Mutating a minibinder against a helix-turn-helix regulator

The target was a helix-turn-helix transcriptional regulator from Alphaproteobacteria: MKEKDIAPAFAALGHEARLKIYRQLVKAGRDGLNIGDIGRLLGLPASTLAHHLGTLVQAGLVTQEKQGRETRNRADFDVMQNIVGFIADECCSGVDLSPLSSGGSTTETDATSNKDSKALA

The starting minibinder was: SEEEEEEFEEEARRKYFEKLFITFFKNKELFNEILYLQIEQMIREEAEENGEEELSEEELKKKIEARQEQMLKAMEKFYKRLAEEREEEEED

Backbone model:
Amino acid sequence: MKEKDIAPAFAALGHEARLKIYRQLVKAGRDGLNIGDIGRLLGLPASTLAHHLGTLVQAGLVTQEKQGRETRNRADFDVMQNIVGFIADECCSGVDLSPLSSGGSTTETDATSNKDSKALA
Amino acid sequence: SEEEEEEFEEEARRKYFEKLFITFFKNKELFNEILYLQIEQMIREEAEENGEEELSEEELKKKIEARQEQMLKAMEKFYKRLAEEREEEEED
């Protein structure tokens, strides 16, 4: 993964209001939320939410689907996993994020129950 | 021009990481909650796809917290490295 591919995501997560919006969308799961729902949950005006949602969508952290006159917003988890994986790769050798990347793990069967700190499963 | 592109991207990356970590330190509980929920969803989806039995609430919580701690440690290590690089530049 290239740094320029994740820079917008880092910028989008660098704002408290956007973190709050993202949290609500993560909690909503596959159902997602429209902007009115988010506004009621966070107590924020629609214009402020539209600006922040736009930033999150541009960063790939939120997907939008039109449902009639409303737009359904959902959290994207792949981008967030890529962010954490990038940080682990760049700064912290020895941190294993195998479940986040597609590596067919051939971990042994029932190794020790209290393995080492590198297990992330 | 390739070197100019790389310098620009490094500066942009550094700026974005600093902004993220400033927001992280101001909002630790919020960021921790996001990680917790996301990890929980991933573990539940993996179990459902594999047809595995549900973990007890305590087993699930332990798996989530272990992975959450590893992710937070990685982020903190990265931030500490960036802070040390700034101190070296300012001291000279």
């Amino acid at each position: 993964m290239k740094e320029k591919d994740i820079a917008p995501a880092f910028a989008a997560l660098g704002h408290e209001a956007r973190l709050k919006i993202y949290r609500q969308l993560v909690k909503a799961g596959r159902d997602g939320l429209n902007i009115g729902d988010i506004g009621r949950l966070l107590g924020l005006p629609a214009s402020t939410l539209a600006h922040h949602l736009g930033t999150l969508v541009q960063a790939g952290l939120v997907t939008q689907e039109k449902q009639g006159r409303e737009t359904r917003n959902r959290a994207d988890f792949d981008v967030m996993q890529n962010i954490v994986g990038f940080i682990a790769d760049e700064c912290c050798s020895g941190v294993d994020l195998s479940p986040l990347s597609s590596g067919g793990s051939t971990t042994e069967t029932d190794a020790t129950s209290n393995k080492d700190s590198k297990a992330l499963a | 021009s390739e070197e100019e592109e790389e310098e620009f991207e490094e500066e942009a990356r550094r700026k974005y990481f600093e902004k993220l970590f400033i927001t992280f330190f101001k909002n630790k509980e919020l960021f921790n909650e996001i990680l917790y929920l996301q990890i929980e969803q991933m573990i539940r989806e993996e179990a459902e796809e594999n047809g595995e039995e549900e973990l007890s609430e305590e087993e699930l919580k332990k798996k989530i917290e272990a992975r959450q701690e590893q992710m937070l440690k990685a982020m903190e290590k990265f931030y500490k490295r960036l802070a040390e690089e700034r101190e070296e530049e300012e001291e000279d």

All structures and outcomes here came from a prediction model, without measurement, and real binding may differ.

The first round tried E9D, which left predicted binding about the same. Glu9, on the binder's first helix, had formed a salt bridge with the target's Lys4. Aspartate kept the charge but was one carbon shorter and made no lasting contact, which suggested the bridge was dispensable. The starting design remained the incumbent.

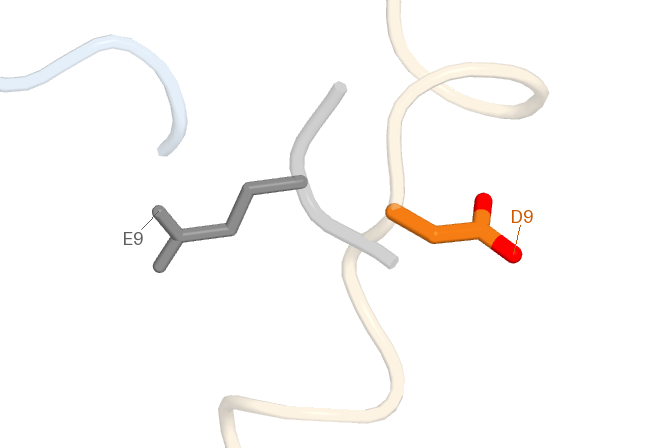
The E9D site, with no target residue near enough to draw; close-ups show old side chains in gray, new ones in orange and target residues in blue. Dashes in these pictures mark polar contacts in a single prediction; the discussion ignores those that don't recur across predictions.

Round two, I34M, was also level by the score and was not kept. Ile34, on the binder's second helix, had rested against the target's Leu19, Tyr22 and Arg23. With methionine the binder docked differently, and this position met the target's Phe10, Leu13, Met80 and Ile83. The tie therefore did not mean that the two side chains did the same job.

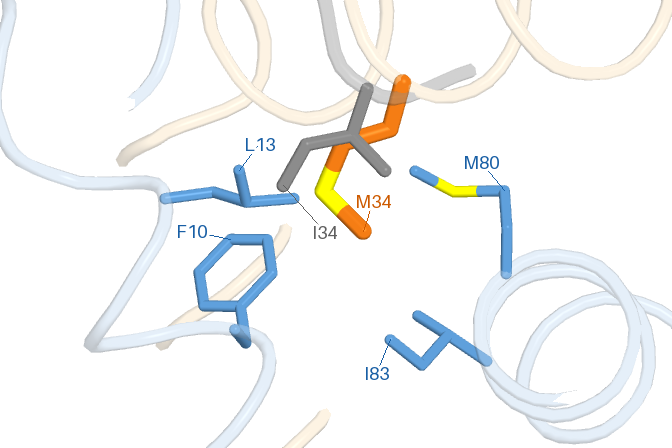
I34M with the target's Phe10, Leu13, Met80 and Ile83.

E33W, in round three, was predicted to destabilize the complex. The binder's neighboring Glu33 had formed a salt bridge with the target's Arg23, and with tryptophan there the model could not place the binder reliably. A bulky, uncharged ring was probably a poor substitute for a carboxylate beside that arginine.

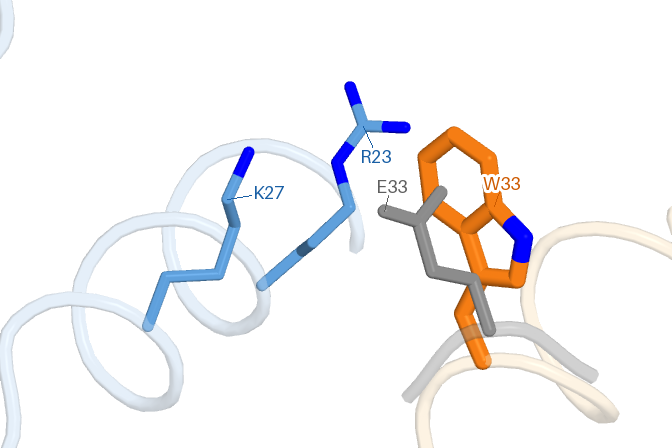
E33W laid onto the earlier pose, beside the target's Arg23 and Lys27.

Round four brought A74N and no real change in the modelled interaction. Ala74, on the binder's third helix, had only grazed the target's Ile87, Ala88 and Cys91. Asparagine reached the target's Cys92, while the first helix lost its contacts with the target's Glu3 and Lys4. The incumbent stayed.

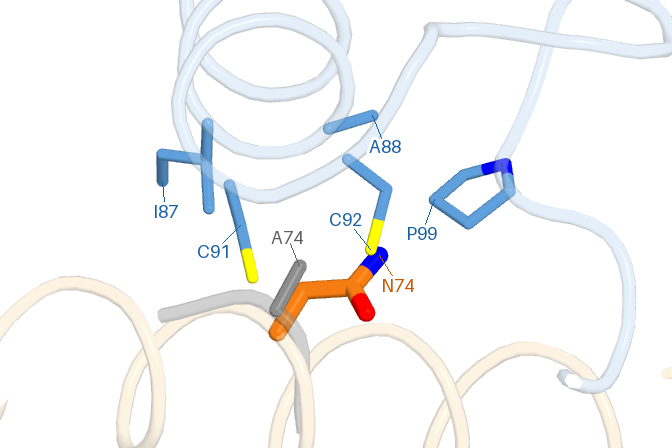
A74N near the target's Ile87, Ala88, Cys91 and Cys92.

Round five combined F31R, E33K and Q41E, and the result was less likely to bind, by the model. These second-helix positions had contacted the target's Met80, Arg23 and Phe77, respectively, but the variant had no trustworthy pose. Lysine may have repelled Arg23, and the other mutations put charges where the binder had met nonpolar side chains. No single one could be blamed.

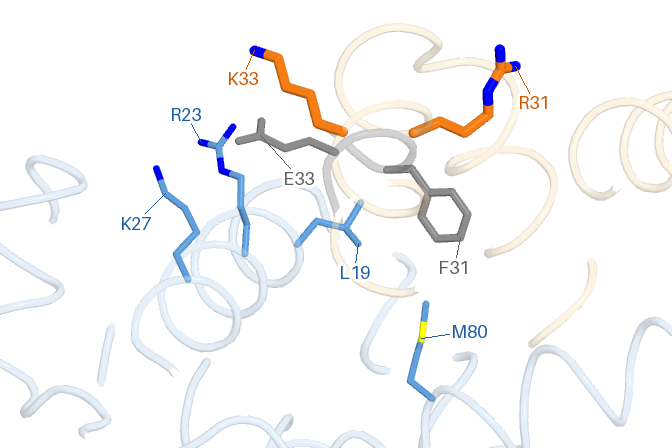
E33K and F31R laid onto the earlier pose, with the target's Leu19, Arg23, Lys27 and Met80.

In round six, E33D, Q68M and F78L together gave a predicted loss. On the binder's third helix, Gln68 had made no stable contact, while Phe78 had covered the target's Ile87, Glu90 and Cys91. The new binding mode was uncertain. Aspartate may have been too short to preserve Glu33's bridge to the target's Arg23, though that mutation was not tested alone.

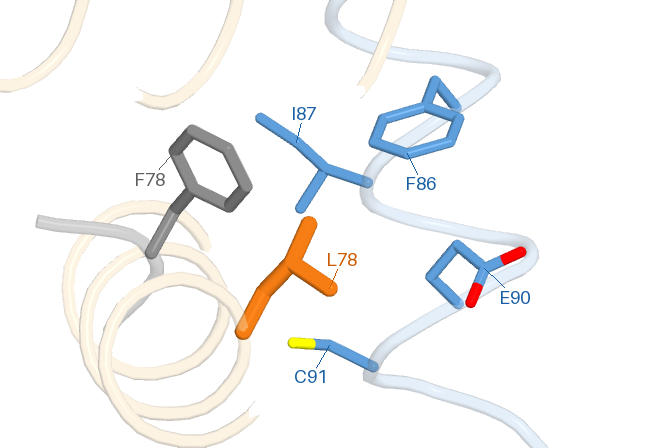
F78L with the target's Phe86, Ile87, Glu90 and Cys91.

The modelled interaction got weaker with I34E in round seven. The binder's isoleucine had lain against the target's Leu19, Tyr22 and Arg23, and glutamate left the model unsure where the binder belonged. Even with an arginine nearby, burying a charge in this largely nonpolar spot was probably costly.

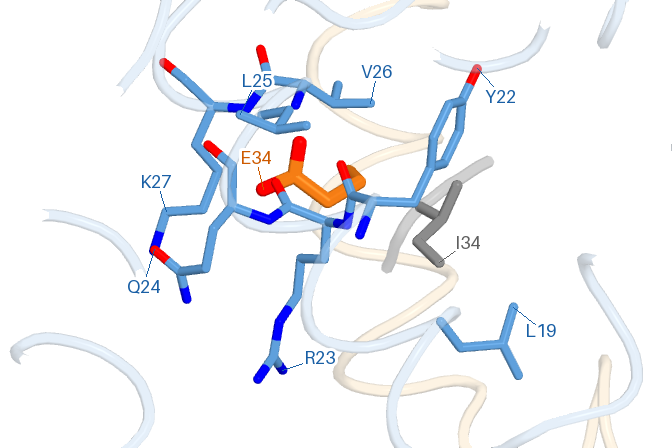
I34E laid onto the earlier pose, near the target's Leu19, Tyr22, Arg23 and Val26.

Round eight, M75L, neither helped nor hurt predicted binding and was set aside. Methionine and leucine both leaned on the target's Ile87 from the binder's third helix, so either greasy side chain seemed adequate.

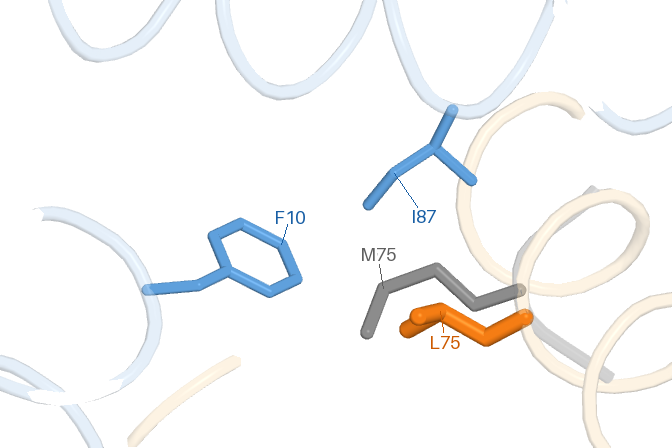
M75L with the target's Phe10 and Ile87.

F78A, in round nine, came out about even by the score. Without its ring, the binder's position 78 lost the target's Ile87 and Glu90 and retained Cys91. The pose shifted: the binder's Arg81 gained a hydrogen bond to the backbone of that cysteine, while its Ile34 left the target's Leu19. The ring appeared inessential, but the incumbent was unchanged.

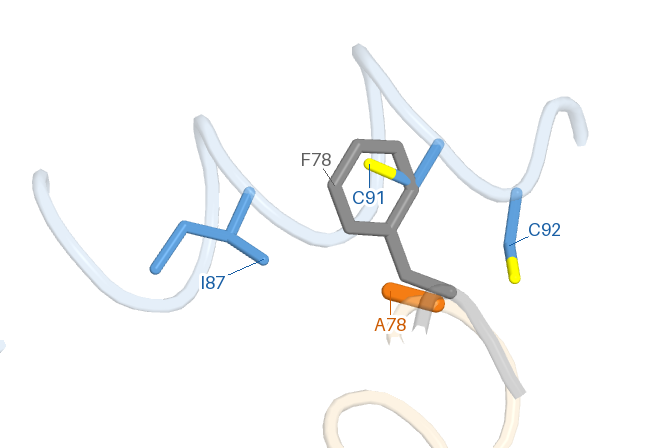
F78A near the target's Ile87, Cys91 and Cys92.

Round ten joined F17M, L30D and A74M, a set predicted to stabilize the complex. On the binder's first helix, Met17 kept phenylalanine's contacts with the target's Phe10 and Phe86. On the second, Leu30 had simply lain against the target's Leu19, Lys20 and Arg23, whereas Asp30 formed salt bridges with both basic residues and still touched Leu19. On the third, Met74 settled onto the target's Ala88, which alanine had only brushed.

The binder's Phe24 and Asn27 also reached the target's Leu19, and the bridge from its Glu9 disappeared. Matching an acid to a positive patch was an appealing explanation, but the mutations were not separated. All three went into the new incumbent.

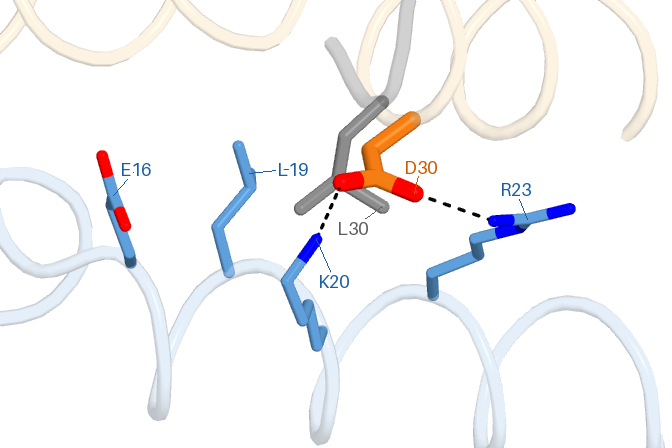
L30D with the target's Glu16, Leu19, Lys20 and Arg23.

L37S, in round eleven, produced a large predicted loss. Leu37, on the binder's second helix, had nestled against the target's Val26 and Lys27, and the serine variant could not be docked with any certainty. A small, polar side chain presumably could not cover the valine or the lysine's hydrocarbon stem.

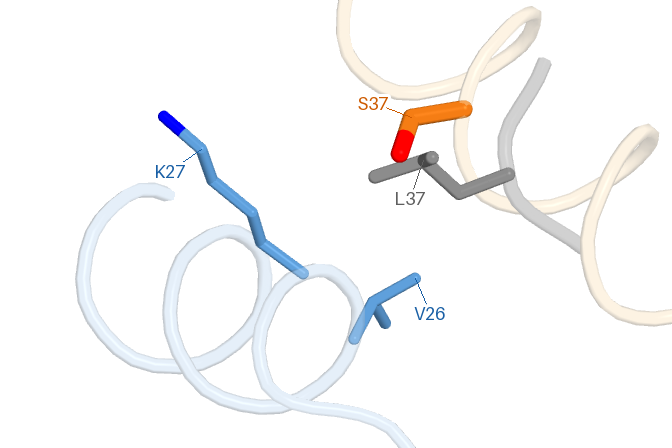
L37S laid onto the earlier pose, beside the target's Val26 and Lys27.

Round twelve tried I34L, which was far inferior by the score. No dependable pose remained to replace the fit of the binder's Ile34 against the target's Leu19, Tyr22 and Arg23. Leucine is as large and about as greasy as isoleucine, but branches one carbon farther out, so shape probably mattered. That reading also fitted methionine, which had broken even on the starting design only in a different pose.

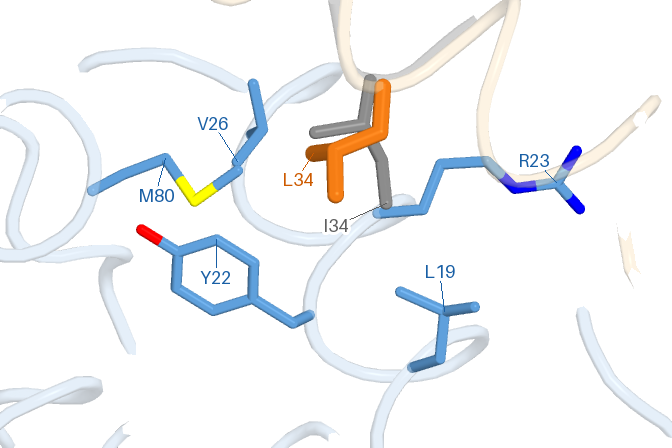
I34L with the target's Leu19, Tyr22, Arg23, Val26 and Met80.

With Q41Y in round thirteen, the modelled interaction got stronger. Both glutamine and tyrosine met the target's Phe77 from the binder's second helix, but an aromatic ring likely gave the phenylalanine a broader surface to rest on. Nearby, the binder's Gln38 regained a hydrogen bond to the backbone of Phe77 and added one to the target's Gln81. The binder's Arg13 also picked up the target's Phe86. This variant became the incumbent.

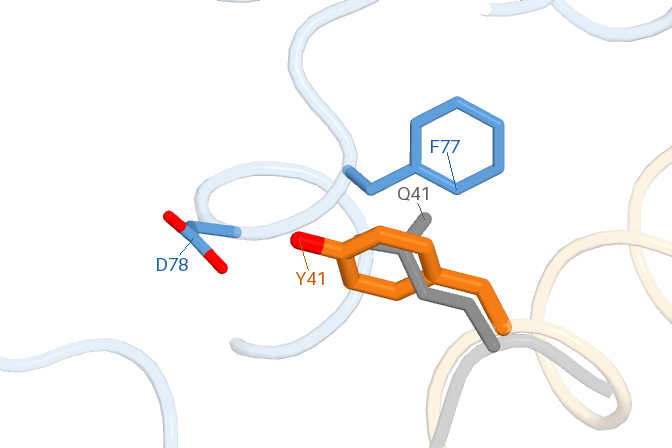
Q41Y beside the target's Phe77 and Asp78.

Round fourteen paired M71F with F78L, and the design was more likely to bind, by the model. On the binder's third helix, Phe71 took over methionine's contacts with the target's Val84 and Ile87. Leu78 held the target's Glu90 and Cys91 and also touched Ile87, which Phe78 no longer did in the incumbent. Moving the aromatic bulk along the helix may have improved the fit, though neither mutation could be credited alone. Both were carried forward, so F78L, part of a losing set in round six, was acceptable in this setting.

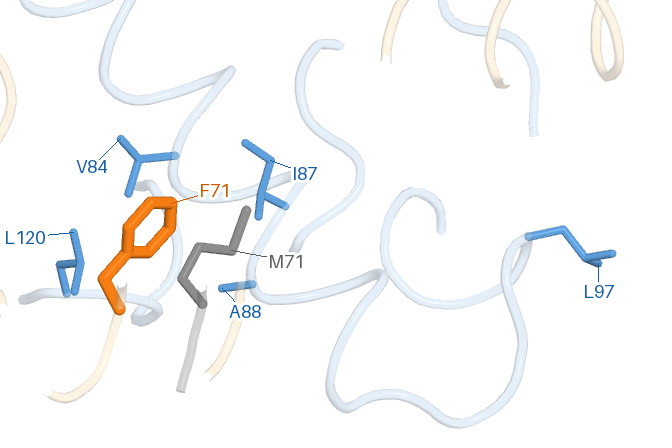
M71F with the target's Val84, Ile87 and Ala88.

R13L, Q70I and R86E, in round fifteen, made no appreciable difference to predicted binding. Where the binder's Arg13 had touched only the target's Phe86, leucine also reached Glu3, Ile6, Ala7 and Phe10, although the binder's Met17 lost Phe86. On the third helix, Ile70 just skimmed the target's Leu100, and position 86 stayed out of the interface. The wider contact did not amount to a gain, and the set was dropped.

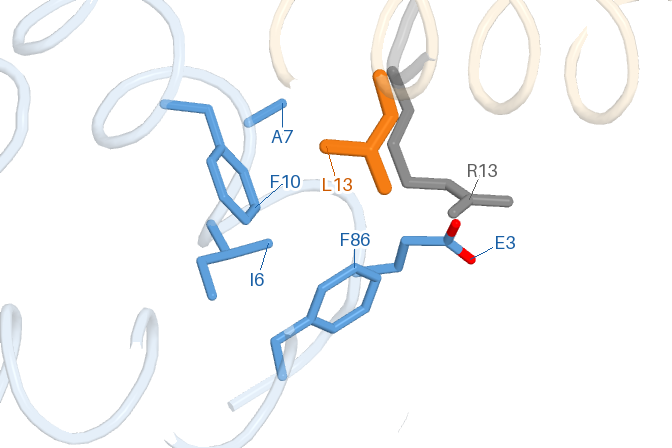
R13L with the target's Glu3, Ile6, Ala7, Phe10 and Phe86.

Round sixteen, E49A with K77R, likewise tied with the incumbent by the score and was not adopted. Position 49, on the binder's second helix, had no persistent target contact before or after. At the binder's position 77, one long basic side chain replaced another against the target's Cys91, leaving the chemistry much the same.

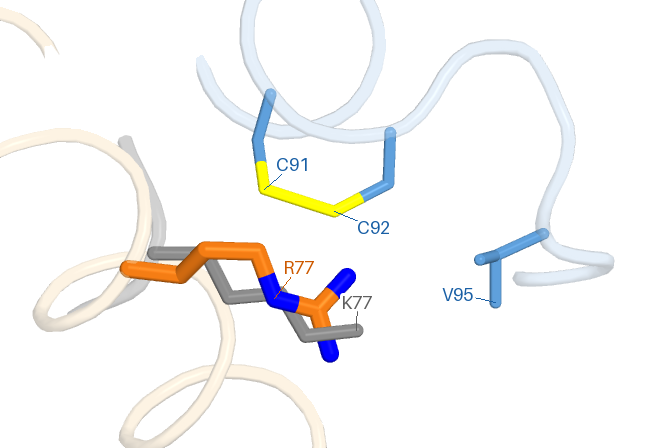
K77R near the target's Cys91, Cys92 and Val95.

In round seventeen, T23L and R67M were predicted to destabilize the complex severely. Thr23, on the binder's first helix, had sat against the target's Gly14 and His15 loop and hydrogen-bonded to the glycine backbone. Leucine spread onto the target's Glu16 and Leu19 as well, but the hydrogen bond was gone. The binder's position 67 made no regular contact with either side chain. Losing the hydroxyl was thus the likelier cause, though the paired test could not prove it.

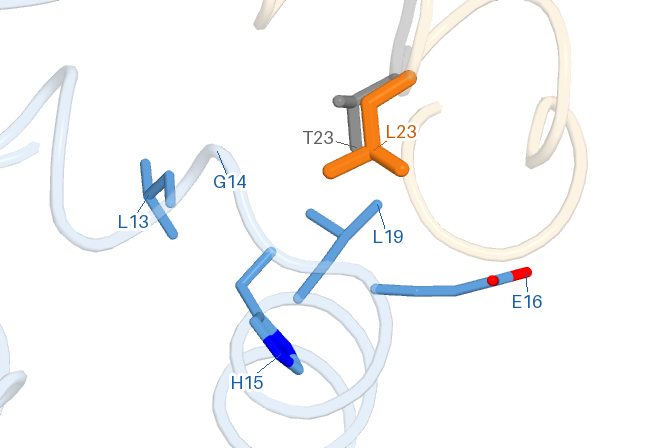
T23L with the target's Leu13, Gly14, His15, Glu16 and Leu19.

The best design overall came from round fourteen and carried F17M, L30D, Q41Y, M71F, A74M and F78L. It was far superior to the start by the score, and its predicted interface was confident: SEEEEEEFEEEARRKYMEKLFITFFKNKEDFNEILYLQIEYMIREEAEENGEEELSEEELKKKIEARQEQFLKMMEKLYKRLAEEREEEEED

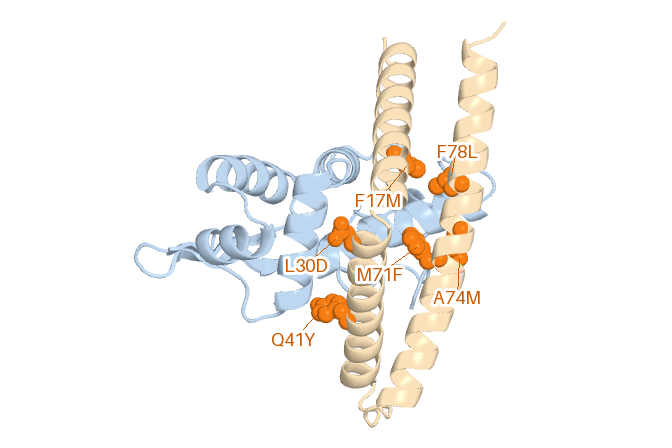
The final complex, with the target in pale blue, the binder in pale orange and side chains that differ from the start as orange spheres.

Against this target, the predictions favored a well-fitted nonpolar core on the binder's second helix, with acids beside it. They preferred isoleucine at 34 for the target's Leu19, Tyr22 and Arg23, leucine at 37 for Val26 and Lys27, and tyrosine at 41 for Phe77. The binder's Asp30 and Glu33, joined in the final model by Glu29, answered the positive patch formed by the target's Lys20 and Arg23, while its Gln38 supplied hydrogen bonds next to the core.

On the first helix, the favored design placed Tyr16, Met17 and Leu20 around the target's Phe10, and the small, polar Thr23 at the backbone of the target's Gly14. On the third, it laid hydrophobic Phe71, Met74 and Leu78 along the target's helix from Val84 to Cys92, with some latitude in side-chain choice. The predictions argued against charge or altered branching at binder position 34, a small polar residue at 37, replacing Glu33 and, probably, giving up the hydroxyl at 23. Simply touching more of the target was not enough for a predicted gain.